Interviewer: The target is the crossover junction endodeoxyribonuclease RusA from Edwardsiella.

Target sequence: MKLYLPFPPSVNTYWRAPSRGPLAGRHLVSAKGRAFHTECRARVLEQLRRYPTPMAGDLSVHVVLYPPTRARRDLDNFFKAPLDSMTKIGIWHDDSQIKRLTAEFGEVVKGGRVEIVIQPFTSVPKKLPT

Starting binder: VSERVTVTIESPPPGESPEEERRAAADRRALVARLLQAAVYGNLDEVAGRELRRFKRRNPRHFEGLTVRIEVRQ

Modelled complex:
Amino acid sequence: MKLYLPFPPSVNTYWRAPSRGPLAGRHLVSAKGRAFHTECRARVLEQLRRYPTPMAGDLSVHVVLYPPTRARRDLDNFFKAPLDSMTKIGIWHDDSQIKRLTAEFGEVVKGGRVEIVIQPFTSVPKKLPT
Amino acid sequence: VSERVTVTIESPPPGESPEEERRAAADRRALVARLLQAAVYGNLDEVAGRELRRFKRRNPRHFEGLTVRIEVRQ
């Protein structure tokens, strides 16, 4: 399964940190972060042309980030947000299913893009090359 | 030098609880992201040592079979 997603908003706009109240100093998902998830869901449903059935078992996931600019970025959120969206959409049951994770930082693309390839992950018995 | 970097992390499956498995998965994702960032921005040796020690401390059982591969294409 191969999916194309929007590039997530920066950490400064994806999370909010209330300065007051019982949640002061905690990080919460912002309106922009919620909008990112909504767009991910729409694009996934458009690409699949069906409601997903969550994949069972162990998974191998390959994520490529295509940034919108050359600016240096803290990459942690740019992986977390798309994978969290996949869980919420129901592509898999839980991100603990991801036993192999491959990450790549690609070239600049106008507007940015995320590519995700999702495959069943199994320990392959040894095979000799032919 | 503009190079394409790929970071792959693989961990053997047996956690003892759903909570341990969720922690290991979140920590694998963070480890991948930080190693990729370090490789792209040029401080991999310092970051790799620190982040692997942190992962081992938090996830000793999952660290036992942890495989990390960093590939650079030119």

Designer: Every structure and every effect on binding here is computed, not measured.

Interviewer: R29, on the binder's first helix, lies against target F79, K80, L83 and L101 and forms a salt bridge with D95. Is R29T predicted to bind more strongly or more weakly?

Designer: Neither; about equally. Threonine keeps only F79 and L101. Losing the bridge may be offset by removing a positive charge beside target K80.

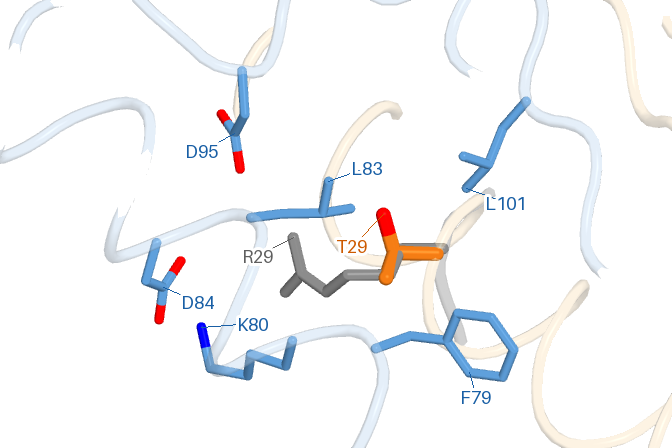
R29T near target F79, K80, L83, D95 and L101, with the old side chain gray, the new one orange and target residues blue. The close-ups each come from a single predicted structure, whose polar contacts are dashed; some don't hold up in repeat predictions, and the text doesn't count them.

Interviewer: On the same helix, L36 nestles among target L75, F79, A103, E104 and F105. Which describes L36M in the prediction, a stronger binder or a weaker one?

Designer: A weaker one. Methionine reaches the same residues, so the contacts don't explain it. Perhaps branched, less flexible leucine fits better.

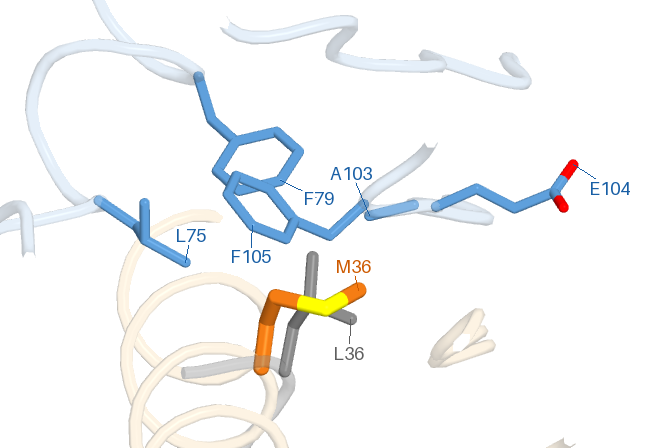
L36M among target L75, F79, A103, E104 and F105.

Interviewer: V5, on the binder's first strand, only grazes target A103 through F105. Does V5Q improve predicted binding, or is it a liability?

Designer: It's neutral. A backbone hydrogen bond to F105 appears, but the side chain seems to contribute little.

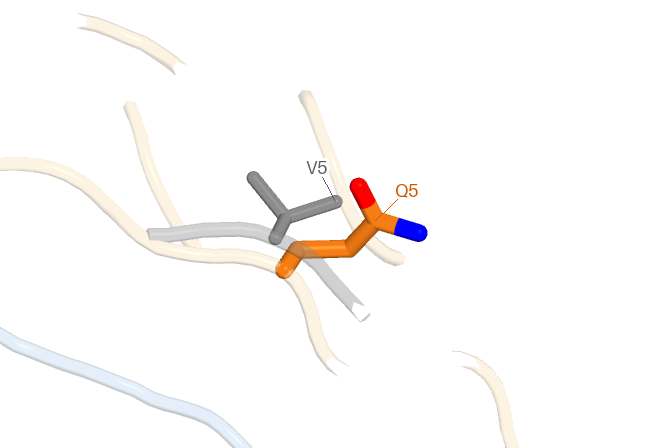
V5Q, with no target residue near enough to draw.

Interviewer: The binder's helical V32 rests against target strand residues L101 and A103. True or false: V32A is predicted to bind less tightly.

Designer: False; it binds more tightly in the model and becomes the current lead. Alanine hardly reaches either residue, and binder R29 switches its bridge from D95 to D76. That switch also occurs without any gain in other candidates, so the likelier reason is that less bulk lets the helix settle.

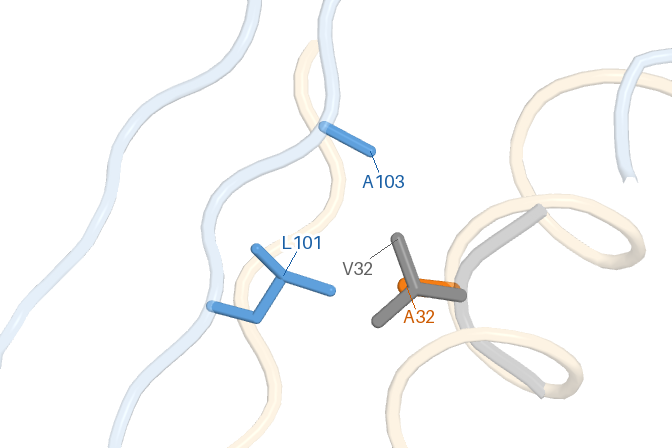
V32A beside target L101 and A103.

Interviewer: Back to binder L36, in its largely hydrophobic pocket. Is L36A expected to be stronger or weaker than the current lead?

Designer: Weaker. Alanine just brushes target L75, probably leaving empty the space that leucine fills.

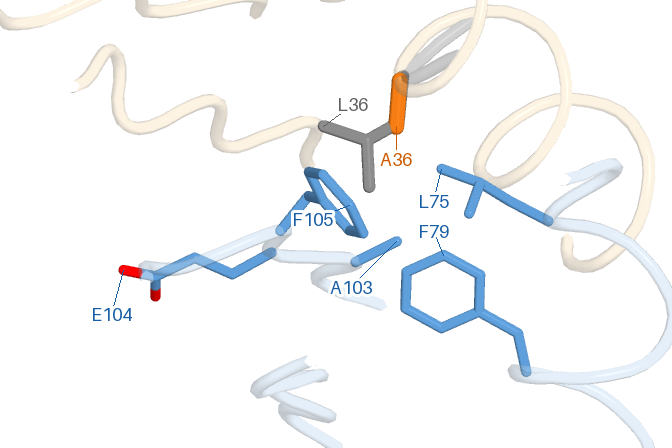
L36A among target L75, F79, A103, E104 and F105.

Interviewer: Binder A32 now sits almost clear of target L101 and A103. Does the model make A32L a stronger binder or a weaker one?

Designer: A weaker one, although leucine touches target F79, L101, T102 and A103. Alanine outperforms both valine and leucine, suggesting that bulk here props the partners apart.

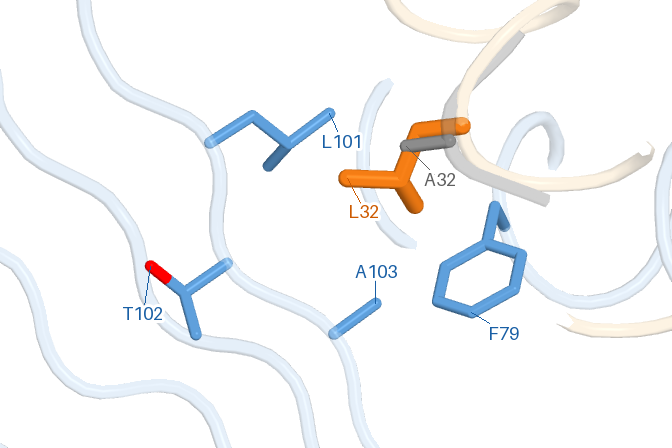
A32L against target F79, L101, T102 and A103.

Interviewer: R34, on the binder helix, pairs with target D76. Is R34K a predicted improvement or a liability?

Designer: Neither. Lysine holds no lasting contact, so that bridge looks dispensable, perhaps because binder R29 also pairs with D76.

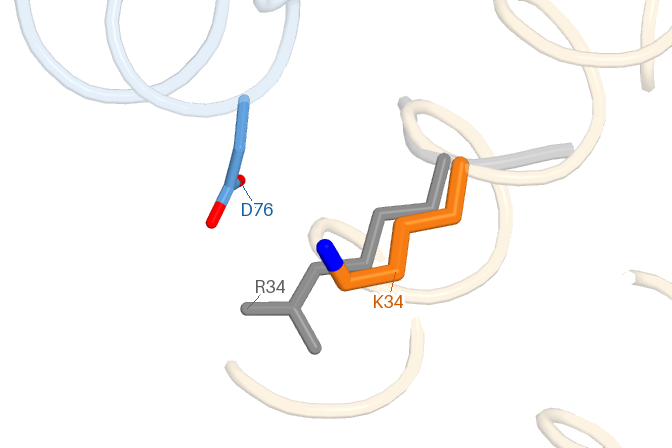
R34K near target D76.

Interviewer: Binder A33 faces the target helix, touching D76 and F79. True or false: A33F lowers predicted affinity.

Designer: True. The ring also reaches target L101 and A103, but binder R29 loses D76 and F79 and returns to D95. The ring probably crowds its neighbour out.

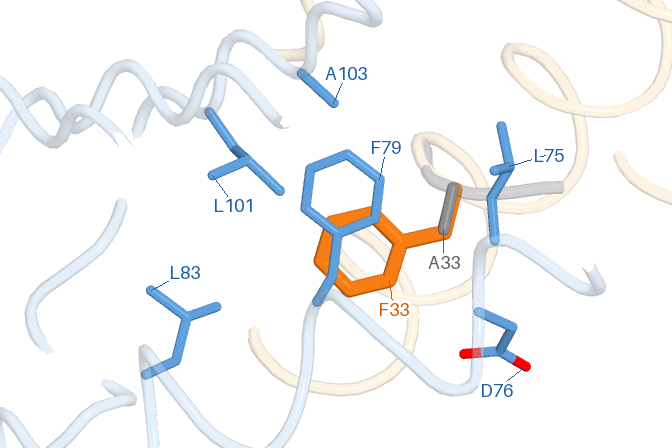
A33F among target L75, D76, F79, L83, L101 and A103.

Interviewer: Earlier in the binder helix, R22 makes a salt bridge with target loop residue D94. Is R22Y computed to bind more strongly or more weakly?

Designer: About equally. Tyrosine lies against D94 and S96, and that contact may make up for the lost charge pair.

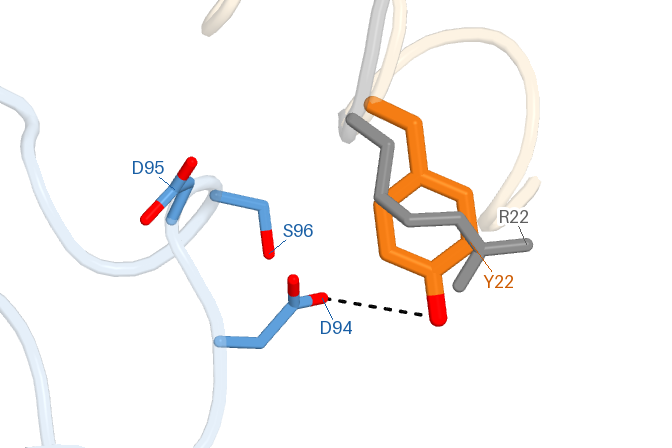
R22Y beside target D94, D95 and S96.

Interviewer: On the binder strand, I9 shares a backbone hydrogen bond with target L101. Which does the prediction make I9V, a stronger binder or a weaker one?

Designer: A stronger one, so it joins V32A in the current lead. The backbone bond remains, and binder R28 now leans on target K99. Valine suits strands, and its smaller size may allow a closer fit, though the contacts say little.

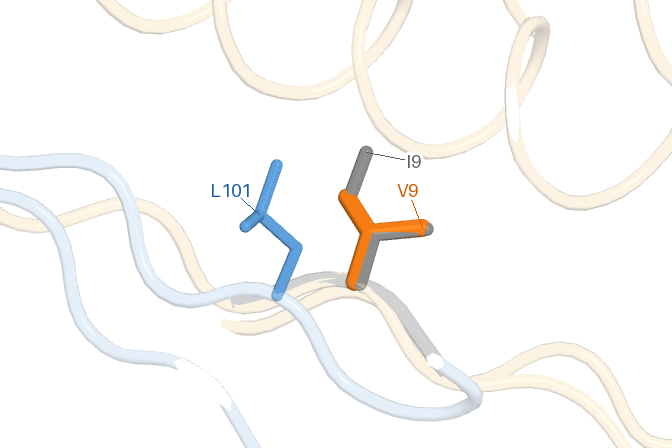
I9V beside target L101.

Interviewer: V40, late in the binder helix, touches target F105. Does V40L help or hurt in the model?

Designer: Neither. Leucine keeps that contact, and either hydrophobic side chain appears to serve.

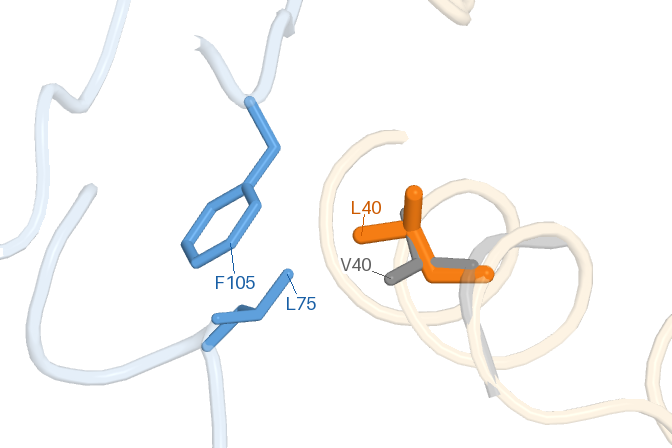
V40L near target L75 and F105.

Interviewer: Next door, binder Y41 lies along target R72 and hydrogen-bonds to the backbone of R73. True or false: Y41D is expected to bind less tightly.

Designer: False; predicted binding is roughly equal. Aspartate forms a salt bridge with R72, while binder V40 loses F105. This loop seems undemanding about its partner.

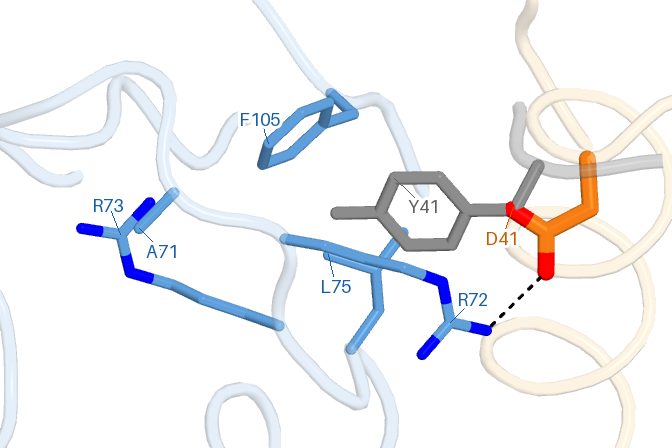
Y41D near target A71, R72, R73, L75 and F105.

Interviewer: From the binder helix, R28 hydrogen-bonds to the backbone of target I98 and touches K99, despite their like charges. Is R28F stronger or weaker in the prediction?

Designer: Weaker. The ring still touches K99 but cannot donate the hydrogen bond, which apparently matters more than relieving the repulsion.

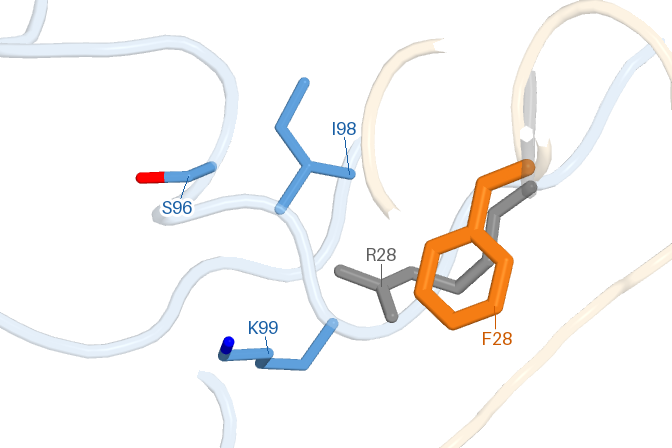
R28F beside target S96, I98 and K99.

Interviewer: Binder strand residue T6 touches target E104. Should we expect a stronger or weaker binder from T6R?

Designer: Neither; it is modelled as equivalent. Arginine adds a salt bridge with E104 and contact with T102, but water may compete for such a charge pair.

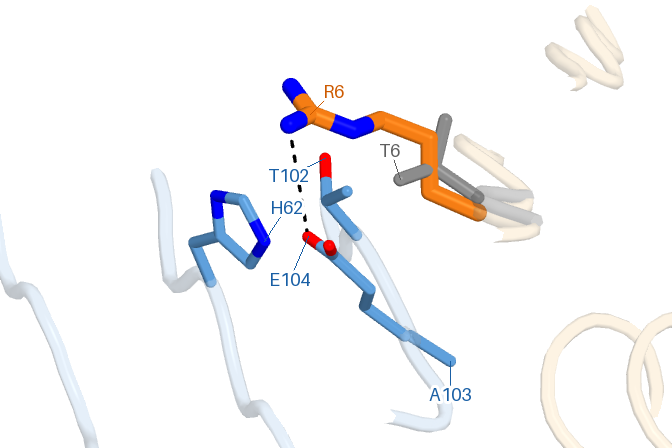
T6R near target H62, T102, A103 and E104.

Interviewer: A30, on the binder helix, scarcely meets target D76. Is A30F an asset or a liability for predicted binding?

Designer: It's neutral. The ring rests on D76 while binder R34 loses its bridge there, plausibly trading one minor contact for another.

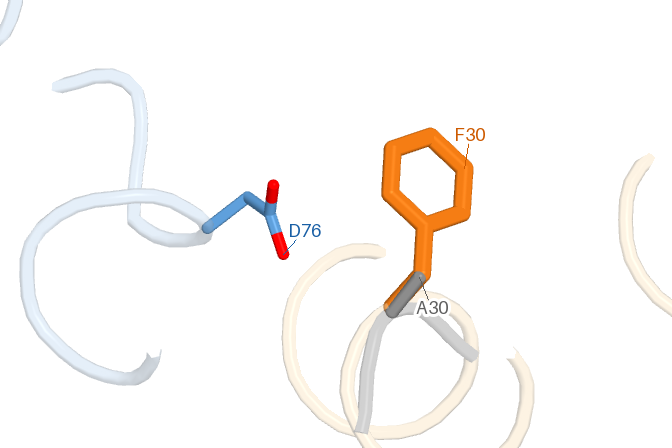
A30F beside target D76.

Interviewer: Binder A33 again, against target D76 and F79. True or false: A33E is modelled to bind less tightly.

Designer: True. Glutamate hydrogen-bonds to the backbone of target N77, F78 and F79, but puts a negative charge beside D76, and binder R29 and R34 both lose their bridges to it. As with phenylalanine, size is a likely problem, here compounded by repulsion.

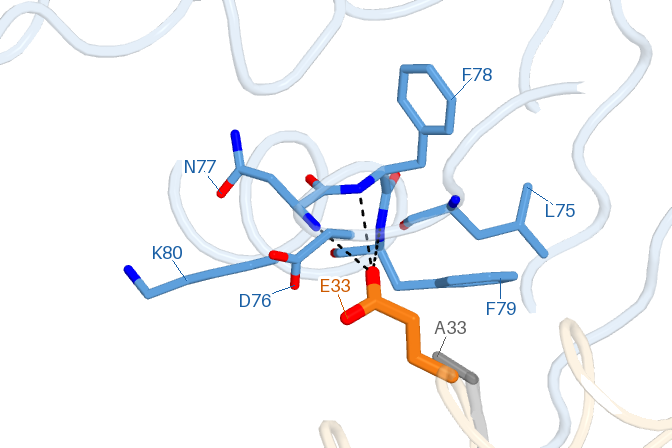
A33E among target L75, D76, N77, F78, F79 and K80.

Interviewer: Binder V9 holds the backbone bond to target L101. Is predicted binding stronger or weaker with V9W?

Designer: Weaker. The binder moves on the target, and position 9 bonds to the backbone of K99 instead. Tryptophan is probably too large for the original strand alignment, consistent with valine doing better than isoleucine.

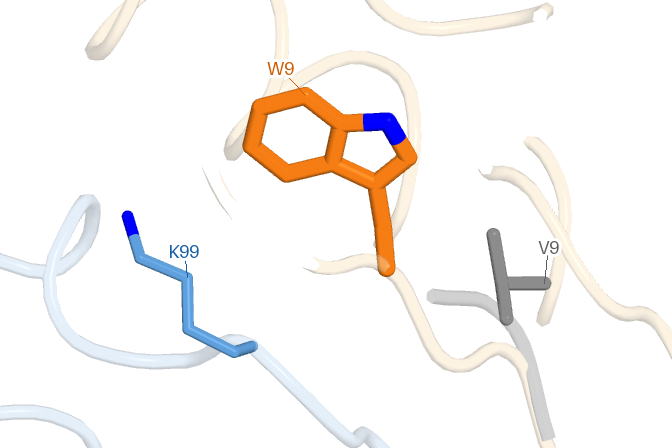
V9W near target K99, with the old binder overlaid on the new pose.

Interviewer: Binder Y41 still touches target R72 and the R73 backbone. Does Y41Q give a stronger or weaker predicted binder than the current lead?

Designer: An equivalent one. Glutamine makes no persistent contact, and binder R34 loses its bridge to D76. Together with Y41D, this suggests position 41 contributes little.

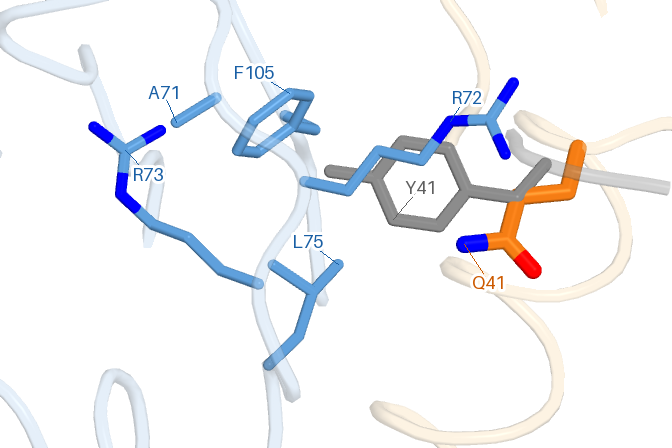
Y41Q near target A71, R72, R73, L75 and F105.

Interviewer: Which design comes out best overall?

Designer: The one carrying I9V/V32A. It is predicted to bind far better than the start, with a confidently modelled interface.

Final binder: VSERVTVTVESPPPGESPEEERRAAADRRALAARLLQAAVYGNLDEVAGRELRRFKRRNPRHFEGLTVRIEVRQ

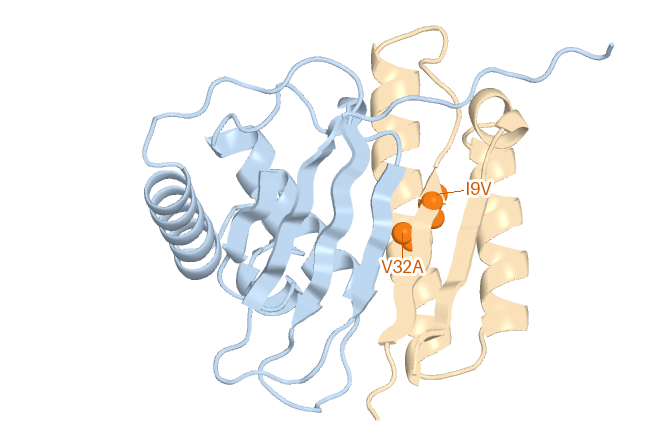
The final complex, with the target pale blue, the binder pale orange and the side chains of I9V/V32A as orange spheres.

Interviewer: What does this target want from a binder?

Designer: The predictions favor a strand paired with the target's, through backbone bonds from binder V7, V9 and S11 to target A103, L101 and K99, alongside a closely seated helix. On that helix they favor leucine at 36, filling the pocket of target L75, F79 and F105, and arginine at 28, bonding to the I98 backbone. Nearby side chains do best small: valine at 9 and alanine at 32 and 33.

Binder positions 5, 6, 22, 29, 30, 34, 40 and 41 tolerate the mutations tried, and extra contacts or salt bridges alone bring no predicted gain. The models argue against bulk at 9, 32 or 33, a negative charge at 33 beside target D76, and giving up L36 or R28.